# Designing a minibinder for a TlpA family protein disulfide reductase

The target is a TlpA family protein disulfide reductase from Bacteroidota.

Target sequence: MKQLTFIFLSLFCFSFAASGQKSVPDVNVKSLDGQSFNLKEYTSDPDKTYILDFWATWCSPCKKELDAISDYYEDWQAEYNVELIAVTIDNQRALPKVPGIVETKGWEYTIFAGNEEAMRTAFNFQTIPQTVIVKNGLIIFEHNGYVPGDEEELEEVMAKAKGGE

Starting binder sequence: SEEELEEALEEIREIIEDMVDRAPPGLKILMKLIMEIINNPNLSSKEKLEEIRKLLEKFSGMTSSPYLDFRNSVESVLDEQ

Co-folded model of the target and the binder:
Amino acid sequence: MKQLTFIFLSLFCFSFAASGQKSVPDVNVKSLDGQSFNLKEYTSDPDKTYILDFWATWCSPCKKELDAISDYYEDWQAEYNVELIAVTIDNQRALPKVPGIVETKGWEYTIFAGNEEAMRTAFNFQTIPQTVIVKNGLIIFEHNGYVPGDEEELEEVMAKAKGGE
Amino acid sequence: SEEELEEALEEIREIIEDMVDRAPPGLKILMKLIMEIINNPNLSSKEKLEEIRKLLEKFSGMTSSPYLDFRNSVESVLDEQ
């Protein structure tokens, strides 16, 4: 009885630590043409992994992160079935710059716009970039900021989530 | 690479232009001081970047989201050099 309880408790502890424990917040974003989406609903497919990347046109480290990821993104999509959702927090004045930046950089991410205060509050971040990985409707990884090489940890998390089957 | 230093200064100018309308007054003061450095004809590009870094250190006590986002963006450019 004690060994079975210990094993069962260990399984719960591993699952608990691996899952990150938070649900995706129930918040709305918009596509660049103004269509509304709910992030909790959008990231609910259990067969997919989602990266939420909060950025802005004025955020140099955000653009460096997204550029670095762009070198790997096609391979990540094939290996991990991942969708990166780049959520800009730009205001109405700056938002029109987003399509040109995305085109110039050749980014193939899903692009949404989110209200700055709502995104900072819902995802509990003070600065950008903020990077979040979602699996099975749960936030399993959070990282604030970017220095070159940080993208390697994103792949490690996705690989562990895949291999945890 | 003088061209790379000039490109860094232009990128810092663009960060300021993109953020100034939403910047609180203290951050606008910092932005103005940085623009005065960028526009100073008596400084080389290298000297301008060094002065900008020193100026950011003087403002390191500010902790609001707009300031930290601005500082992080400018430092990201400076650290490339």
């Amino acid at each position: 009885m004690k060994q079975l309880t210990f094993i069962f408790l260990s399984l719960f502890c591993f699952s608990f630590a691996a899952s990150g424990q938070k649900s995706v917040p129930d918040v709305n974003v918009k596509s660049l043409d103004g269509q509304s989406f709910n992030l909790k609903e959008y990231t609910s497919d259990p067969d997919k992994t989602y990266i939420l990347d909060f950025w802005a046109t004025w955020c140099s480290p955000c653009k460096k992160e997204l550029d670095a990821i762009s070198d790997y993104y096609e391979d990540w999509q094939a290996e991990y079935n991942v969708e990166l959702i780049a959520v800009t927090i730009d205001n109405q004045r700056a938002l029109p710059k987003v399509p040109g930046i995305v085109e110039t950089k050749g980014w193939e991410y899903t692009i949404f716009a989110g209200n700055e205060e709502a995104m900072r509050t819902a995802f509990n971040f003070q600065t950008i970039p903020q990077t979040v990985i979602v699996k099975n409707g749960l936030i399993i990884f959070e990282h604030n900021g970017y220095v070159p090489g940080d993208e390697e940890e994103l792949e490690e998390v996705m690989a562990k989530a895949k291999g945890g089957e | 690479s003088e061209e790379e230093l000039e490109e860094a200064l232009e990128e810092i100018r663009e960060i300021i232009e993109d953020m100034v309308d939403r910047a609180p007054p203290g951050l606008k003061i910092l932005m103005k001081l940085i623009m005065e450095i960028i526009n100073n004809p008596n400084l080389s590009s290298k000297e301008k970047l060094e002065e900008i870094r020193k100026l950011l250190e003087k403002f390191s006590g500010m902790t609001s989201s707009p300031y930290l986002d601005f500082r992080n963006s400018v430092e990201s450019v400076l650290d490339e050099q």

Every structure and every effect on binding described here is a prediction from computer-built interfaces, and none has been measured.

1. Each step alters the template, the best binder so far, which at first is the starting design. What does E7K/D79E do, given that neither E7 in the binder's helix 1 nor D79 in its helix 4 keeps steady contact with the target? The modelled interface is essentially unchanged, and the template stays. K7 and E79 also make no lasting contact, which probably explains why even a charge reversal goes unnoticed.

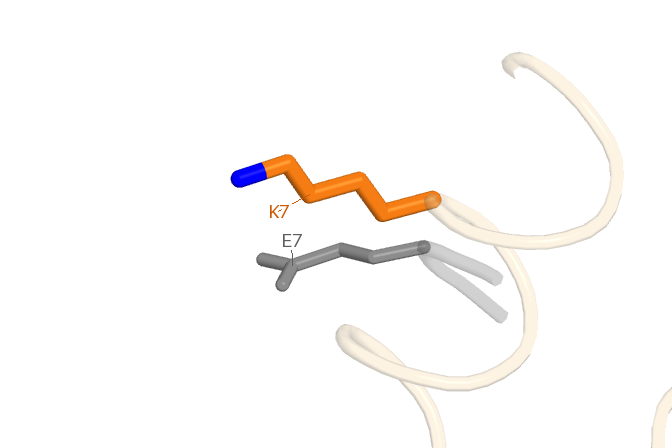
Close-up of E7K, with the old side chain in gray and the new one in orange; target residues, blue in these views, are too distant to appear here. Each close-up shows one of several predicted models, with close polar atoms joined by dashes; some don't hold up in repeat predictions, and the text doesn't count them.

2. Binder E11 hydrogen-bonds to target S60, and binder E80 lies against target K64 in a salt bridge. How does E11A/E80R fare? It comes out far behind in the prediction, with no reliable placement on the target. Alanine cannot supply the hydrogen bond, and arginine would bring a positive charge near K64. Either change could be responsible.

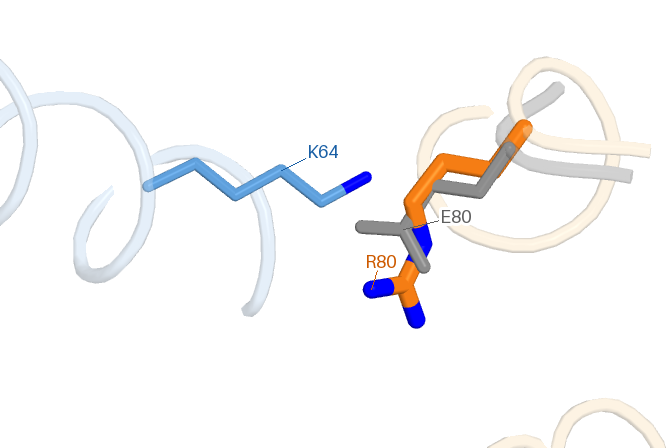
E80R beside target K64.

3. M19, in helix 1, rests against target W58, while S65, in helix 4, touches target Q126 and hydrogen-bonds to its backbone. What follows from M19E/S65T? The modelled interface deteriorates sharply. E19 still meets W58 and T65 bonds to Q126, but the bond to that residue's backbone is gone, and binder D21 no longer nestles against target R93. A carboxylate is plausibly a poor substitute for methionine beside an aromatic ring, though the branched threonine may also cost something.

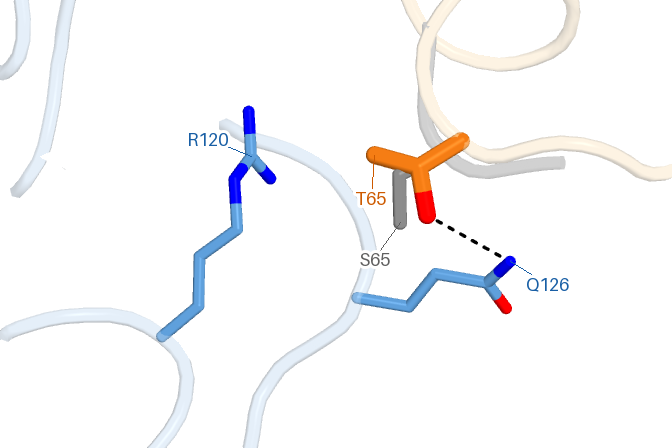
S65T with target R120 and Q126.

4. In helix 4, L68 sits against target Q126 and T127, and S76 touches target P61 and hydrogen-bonds to K64. What is the effect of L68I/S76A? The variant falls well behind the template in the prediction. I68 keeps only T127, and A76 merely grazes S60, P61 and K64. Despite small gains elsewhere, the bonds from binder E11 to S60 and from binder T63 to Q126 also vanish. Leucine's shape, serine's hydroxyl or both may help seat the helix.

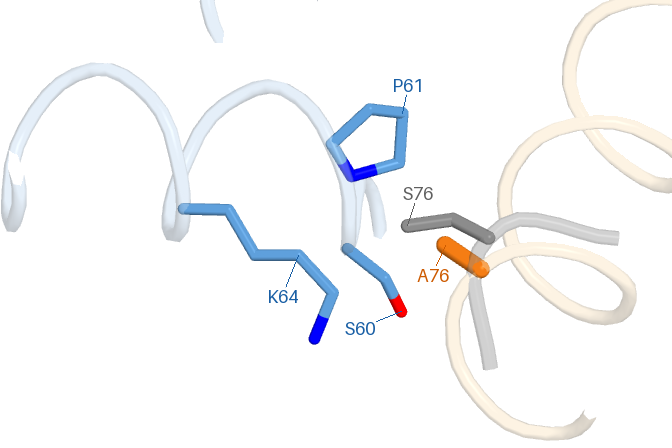
S76A near target S60, P61 and K64.

5. Binder S73 hydrogen-bonds to the backbone of target W58 and S60, one helical turn from S76 and its contacts with P61 and K64. Where does S73A/S76R lead? The modelled interface deteriorates severely, and no trustworthy binding arrangement emerges. Alanine removes a hydroxyl, while arginine probably adds unwelcome bulk and positive charge beside K64.

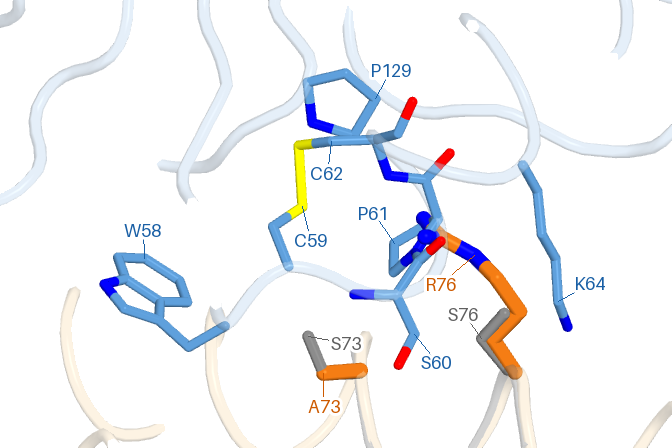
S73A/S76R laid onto the template's pose, with target residues including W58, S60, P61 and K64.

6. D18, in helix 1, leans on target W58 and forms a salt bridge with K97. What happens with D18A/S73D, which also replaces the serine bonded to the W58 and S60 backbone? This pair comes out far behind, and the prediction cannot place it with confidence. Alanine gives up the charge pairing, and aspartate cannot donate a hydrogen bond as serine can, so both helices may lose their hold.

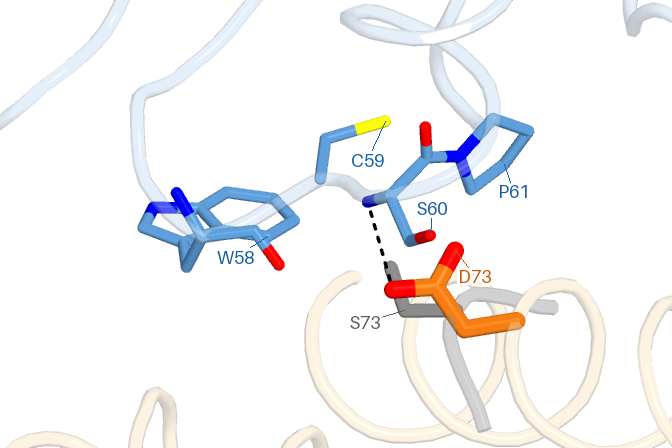
S73D with target W58, C59, S60 and P61.

7. Binder D69 touches target W58 and T127, forms a salt bridge with R120 and bonds to the I128 backbone, although it lies near the like-charged E116. How does D69Y/S76F compare, with S76's contacts at P61 and K64 also in play? The modelled interface deteriorates greatly, leaving the binder's position uncertain. Two large rings replace short polar side chains, so crowding and lost polar bonds are both reasonable suspects.

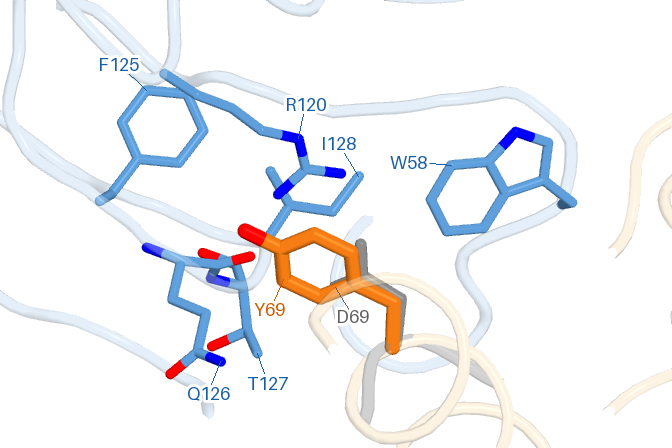
D69Y laid onto the template's pose, with target residues including W58, R120, T127 and I128.

8. Binder N72 only brushes target P61 and T127, whereas its neighbor S73 bonds to the target backbone. What comes of N72R/S73E? The prediction puts it far behind and finds no dependable docking. Glutamate is probably too long for the serine's place and lacks its hydrogen-bond donor, but the arginine's share is unknown.

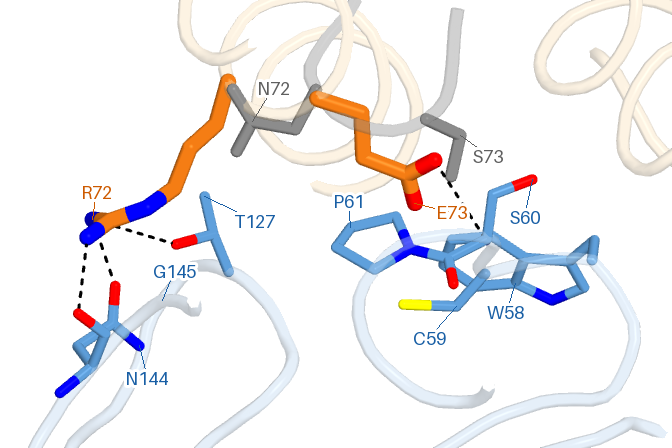
N72R/S73E with target residues including W58, S60, P61 and T127.

9. R22, in helix 1, forms a salt bridge with target E116 but sits near the positive R120. What does R22M/N72G do, given N72's faint contact with P61 and T127? The modelled interface deteriorates, though less drastically. M22 settles against W58, and G72 just skims P61. The new nonpolar contact may not repay the loss of a polar one, or glycine may loosen helix 4.

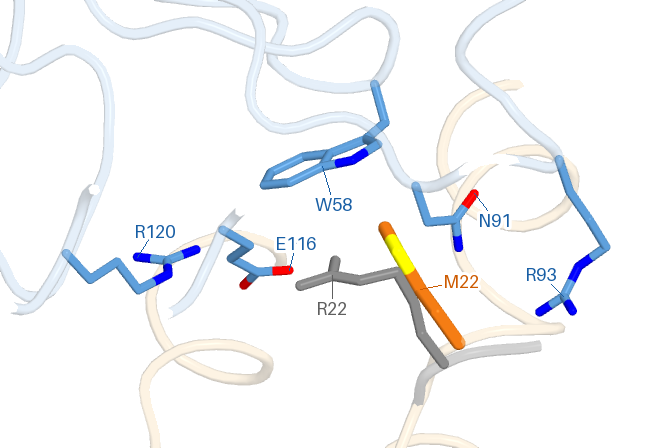
R22M with target W58, N91, R93, E116 and R120.

10. S64, in the binder loop before helix 4, lightly touches target Q126. What is the result of S64P/S73A, which also alters the serine facing W58 and S60? It ends up a long way behind in the prediction. P64 has no steady contact, A73 only grazes the target from W58 to P61, and binder T63 loses its backbone bond to Q126. The missing hydroxyl at 73 would fit the earlier steps, but proline may also distort the loop.

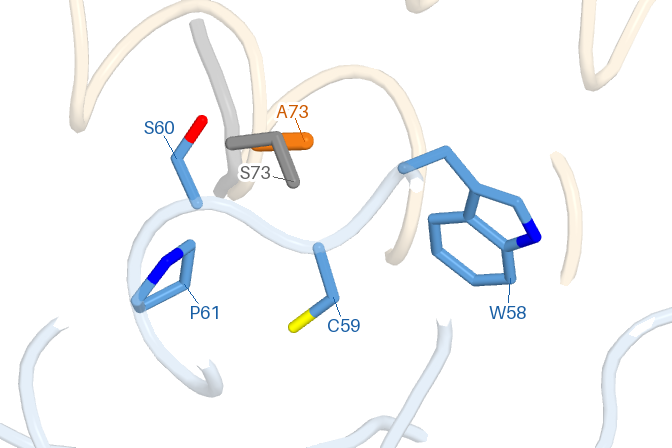
S73A with target W58, C59, S60 and P61.

11. With binder L68 against target Q126 and T127, and binder E80 paired with K64, how does L68F/E80T perform? The modelled interface plainly deteriorates. F68 hardly reaches leucine's former partners, and the T63 bond to Q126 disappears, as it did in the variant with isoleucine. T80 hydrogen-bonds to K64, and binder D18 gains contact with K97. A poorer fit at 68 is a plausible cause, though it is not tested alone.

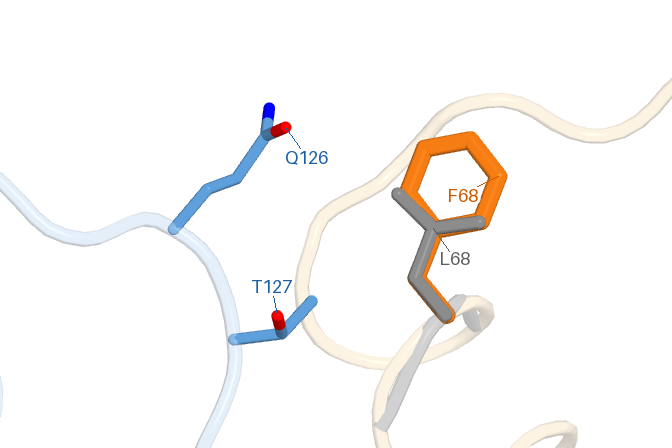
L68F with target Q126 and T127.

12. D69 links the binder to target W58, R120, T127 and I128, and S73 links it to the W58 and S60 backbone. What does D69S/S73N bring? It comes out far behind in the prediction, without a credible docked position. Both replacements are polar, but serine lacks the charge to pair with R120 and asparagine needs more room. Polarity alone seems insufficient for this pair of positions.

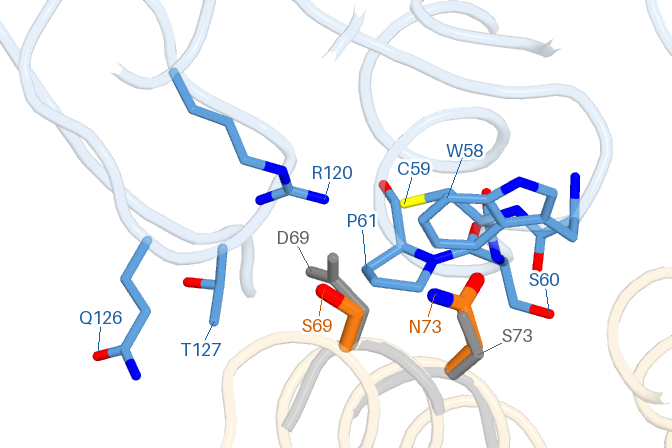
D69S/S73N laid onto the template's pose, with target residues including W58, S60, R120 and T127.

13. Binder T63 bonds through its backbone to target Q126, and E80 has its salt bridge with K64. What happens under T63L/E80Q? The prediction is about level with the template, which is retained. L63 keeps the backbone bond, as a different side chain readily can. Q80 touches and hydrogen-bonds to K64, and binder S76 gains a bond to S60. The negative charge at 80 therefore appears dispensable.

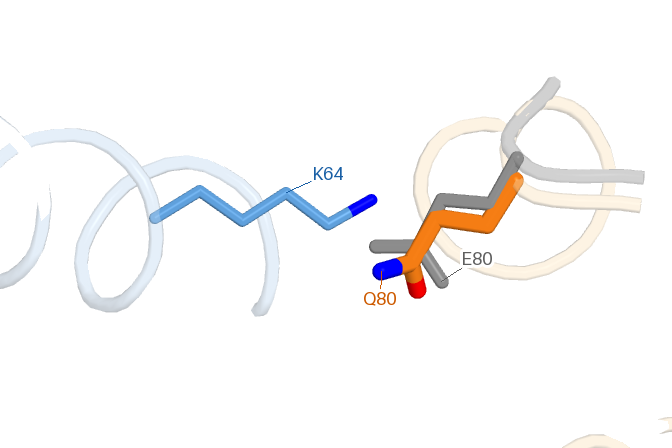
E80Q beside target K64.

14. P66, near the start of helix 4, has no steady target contact. How does P66H/E80S fare, again replacing the salt bridge to target K64? The modelled interface improves, and this variant becomes the template. H66 hydrogen-bonds to target E116, S80 bonds to K64, and binder D69 is no longer close to E116's like charge. Bonds also appear from the binder's E17 backbone to R93 and from S76 to S60. Histidine's new partner is an appealing explanation, but the two changes are not separated.

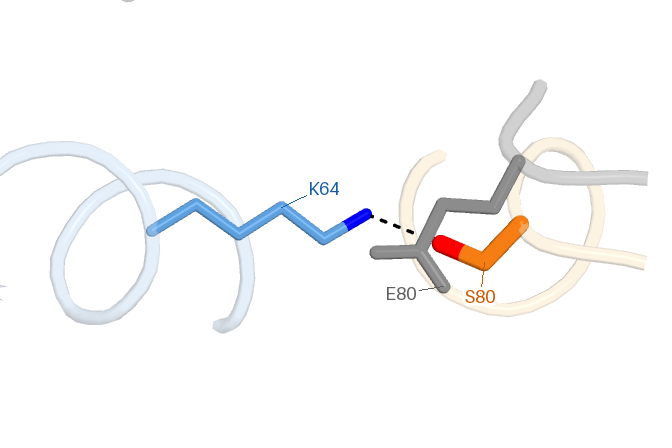
E80S beside target K64.

15. In this template, binder R22 lies against target N91 and forms a salt bridge with E116, while E75 in helix 4 has no steady contact. What does R22S/E75L do? It comes out ahead in the prediction and is carried forward. S22 hydrogen-bonds to N91, and binder D18 gains bonds to T57 and N91 plus contact with A94, although the recent E17–R93 and S76–S60 bonds are lost. A small polar residue may let helix 1 settle closer, as the methionine of step 9 might not. L75 stays clear of the target, so the contacts do not explain any part it plays.

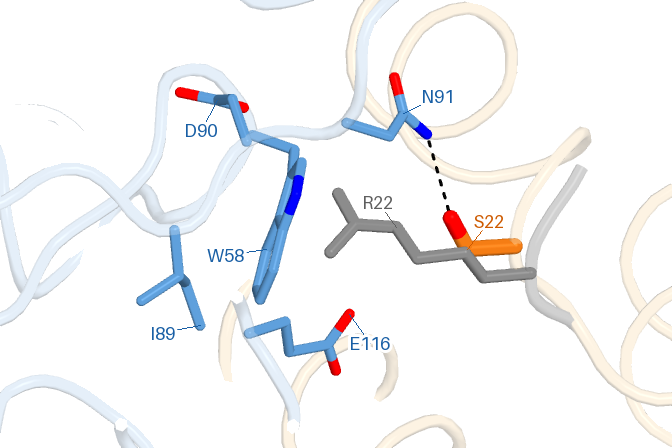
R22S with target residues including W58, N91 and E116.

The best design carries R22S/P66H/E75L/E80S. It comes out far ahead of the starting binder in the prediction, and its interface is modelled with confidence.

Final binder sequence: SEEELEEALEEIREIIEDMVDSAPPGLKILMKLIMEIINNPNLSSKEKLEEIRKLLEKFSGMTSSHYLDFRNSVLSVLDSQ

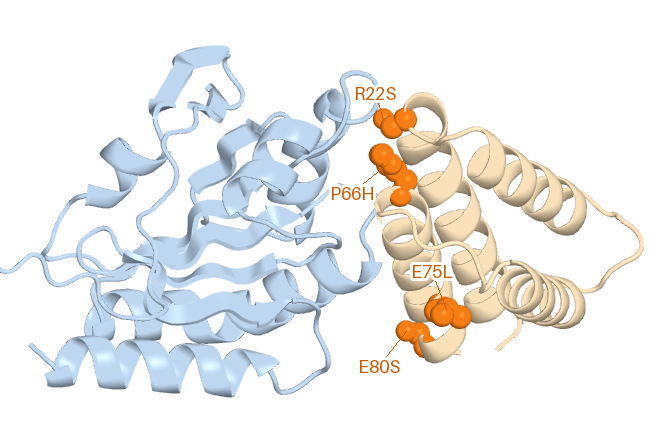
The final complex, with the target in pale blue, the binder in pale orange and the side chains that differ from the start as orange spheres.

What does this target want from a binder? Because all changes come in pairs, preferences at single positions remain inferences. The predictions favor two helices gathered around target W58. In helix 1, nonpolar I15 and M19 lie against that ring, acidic D18 and D21 pair with target K97 and R93, and E11 bonds to S60. A small polar residue at binder position 22 suits N91.

In helix 4, the predictions favor aspartate at 69 for target R120 and I128, leucine at 68 for Q126 and T127, and serines at 65, 73 and 76 for the Q126 backbone, the W58 and S60 backbone, and K64, respectively. Histidine at 66 offers a bond to E116, and a neutral hydrogen-bonding residue at 80 appears sufficient for K64. Binder positions 7, 63, 75 and 79 tolerate the changes tried.

The predictions argue against replacing binder S73, D69 or S76, reshaping L68, putting a charge at 19 beside W58, or bringing arginine close to target K64.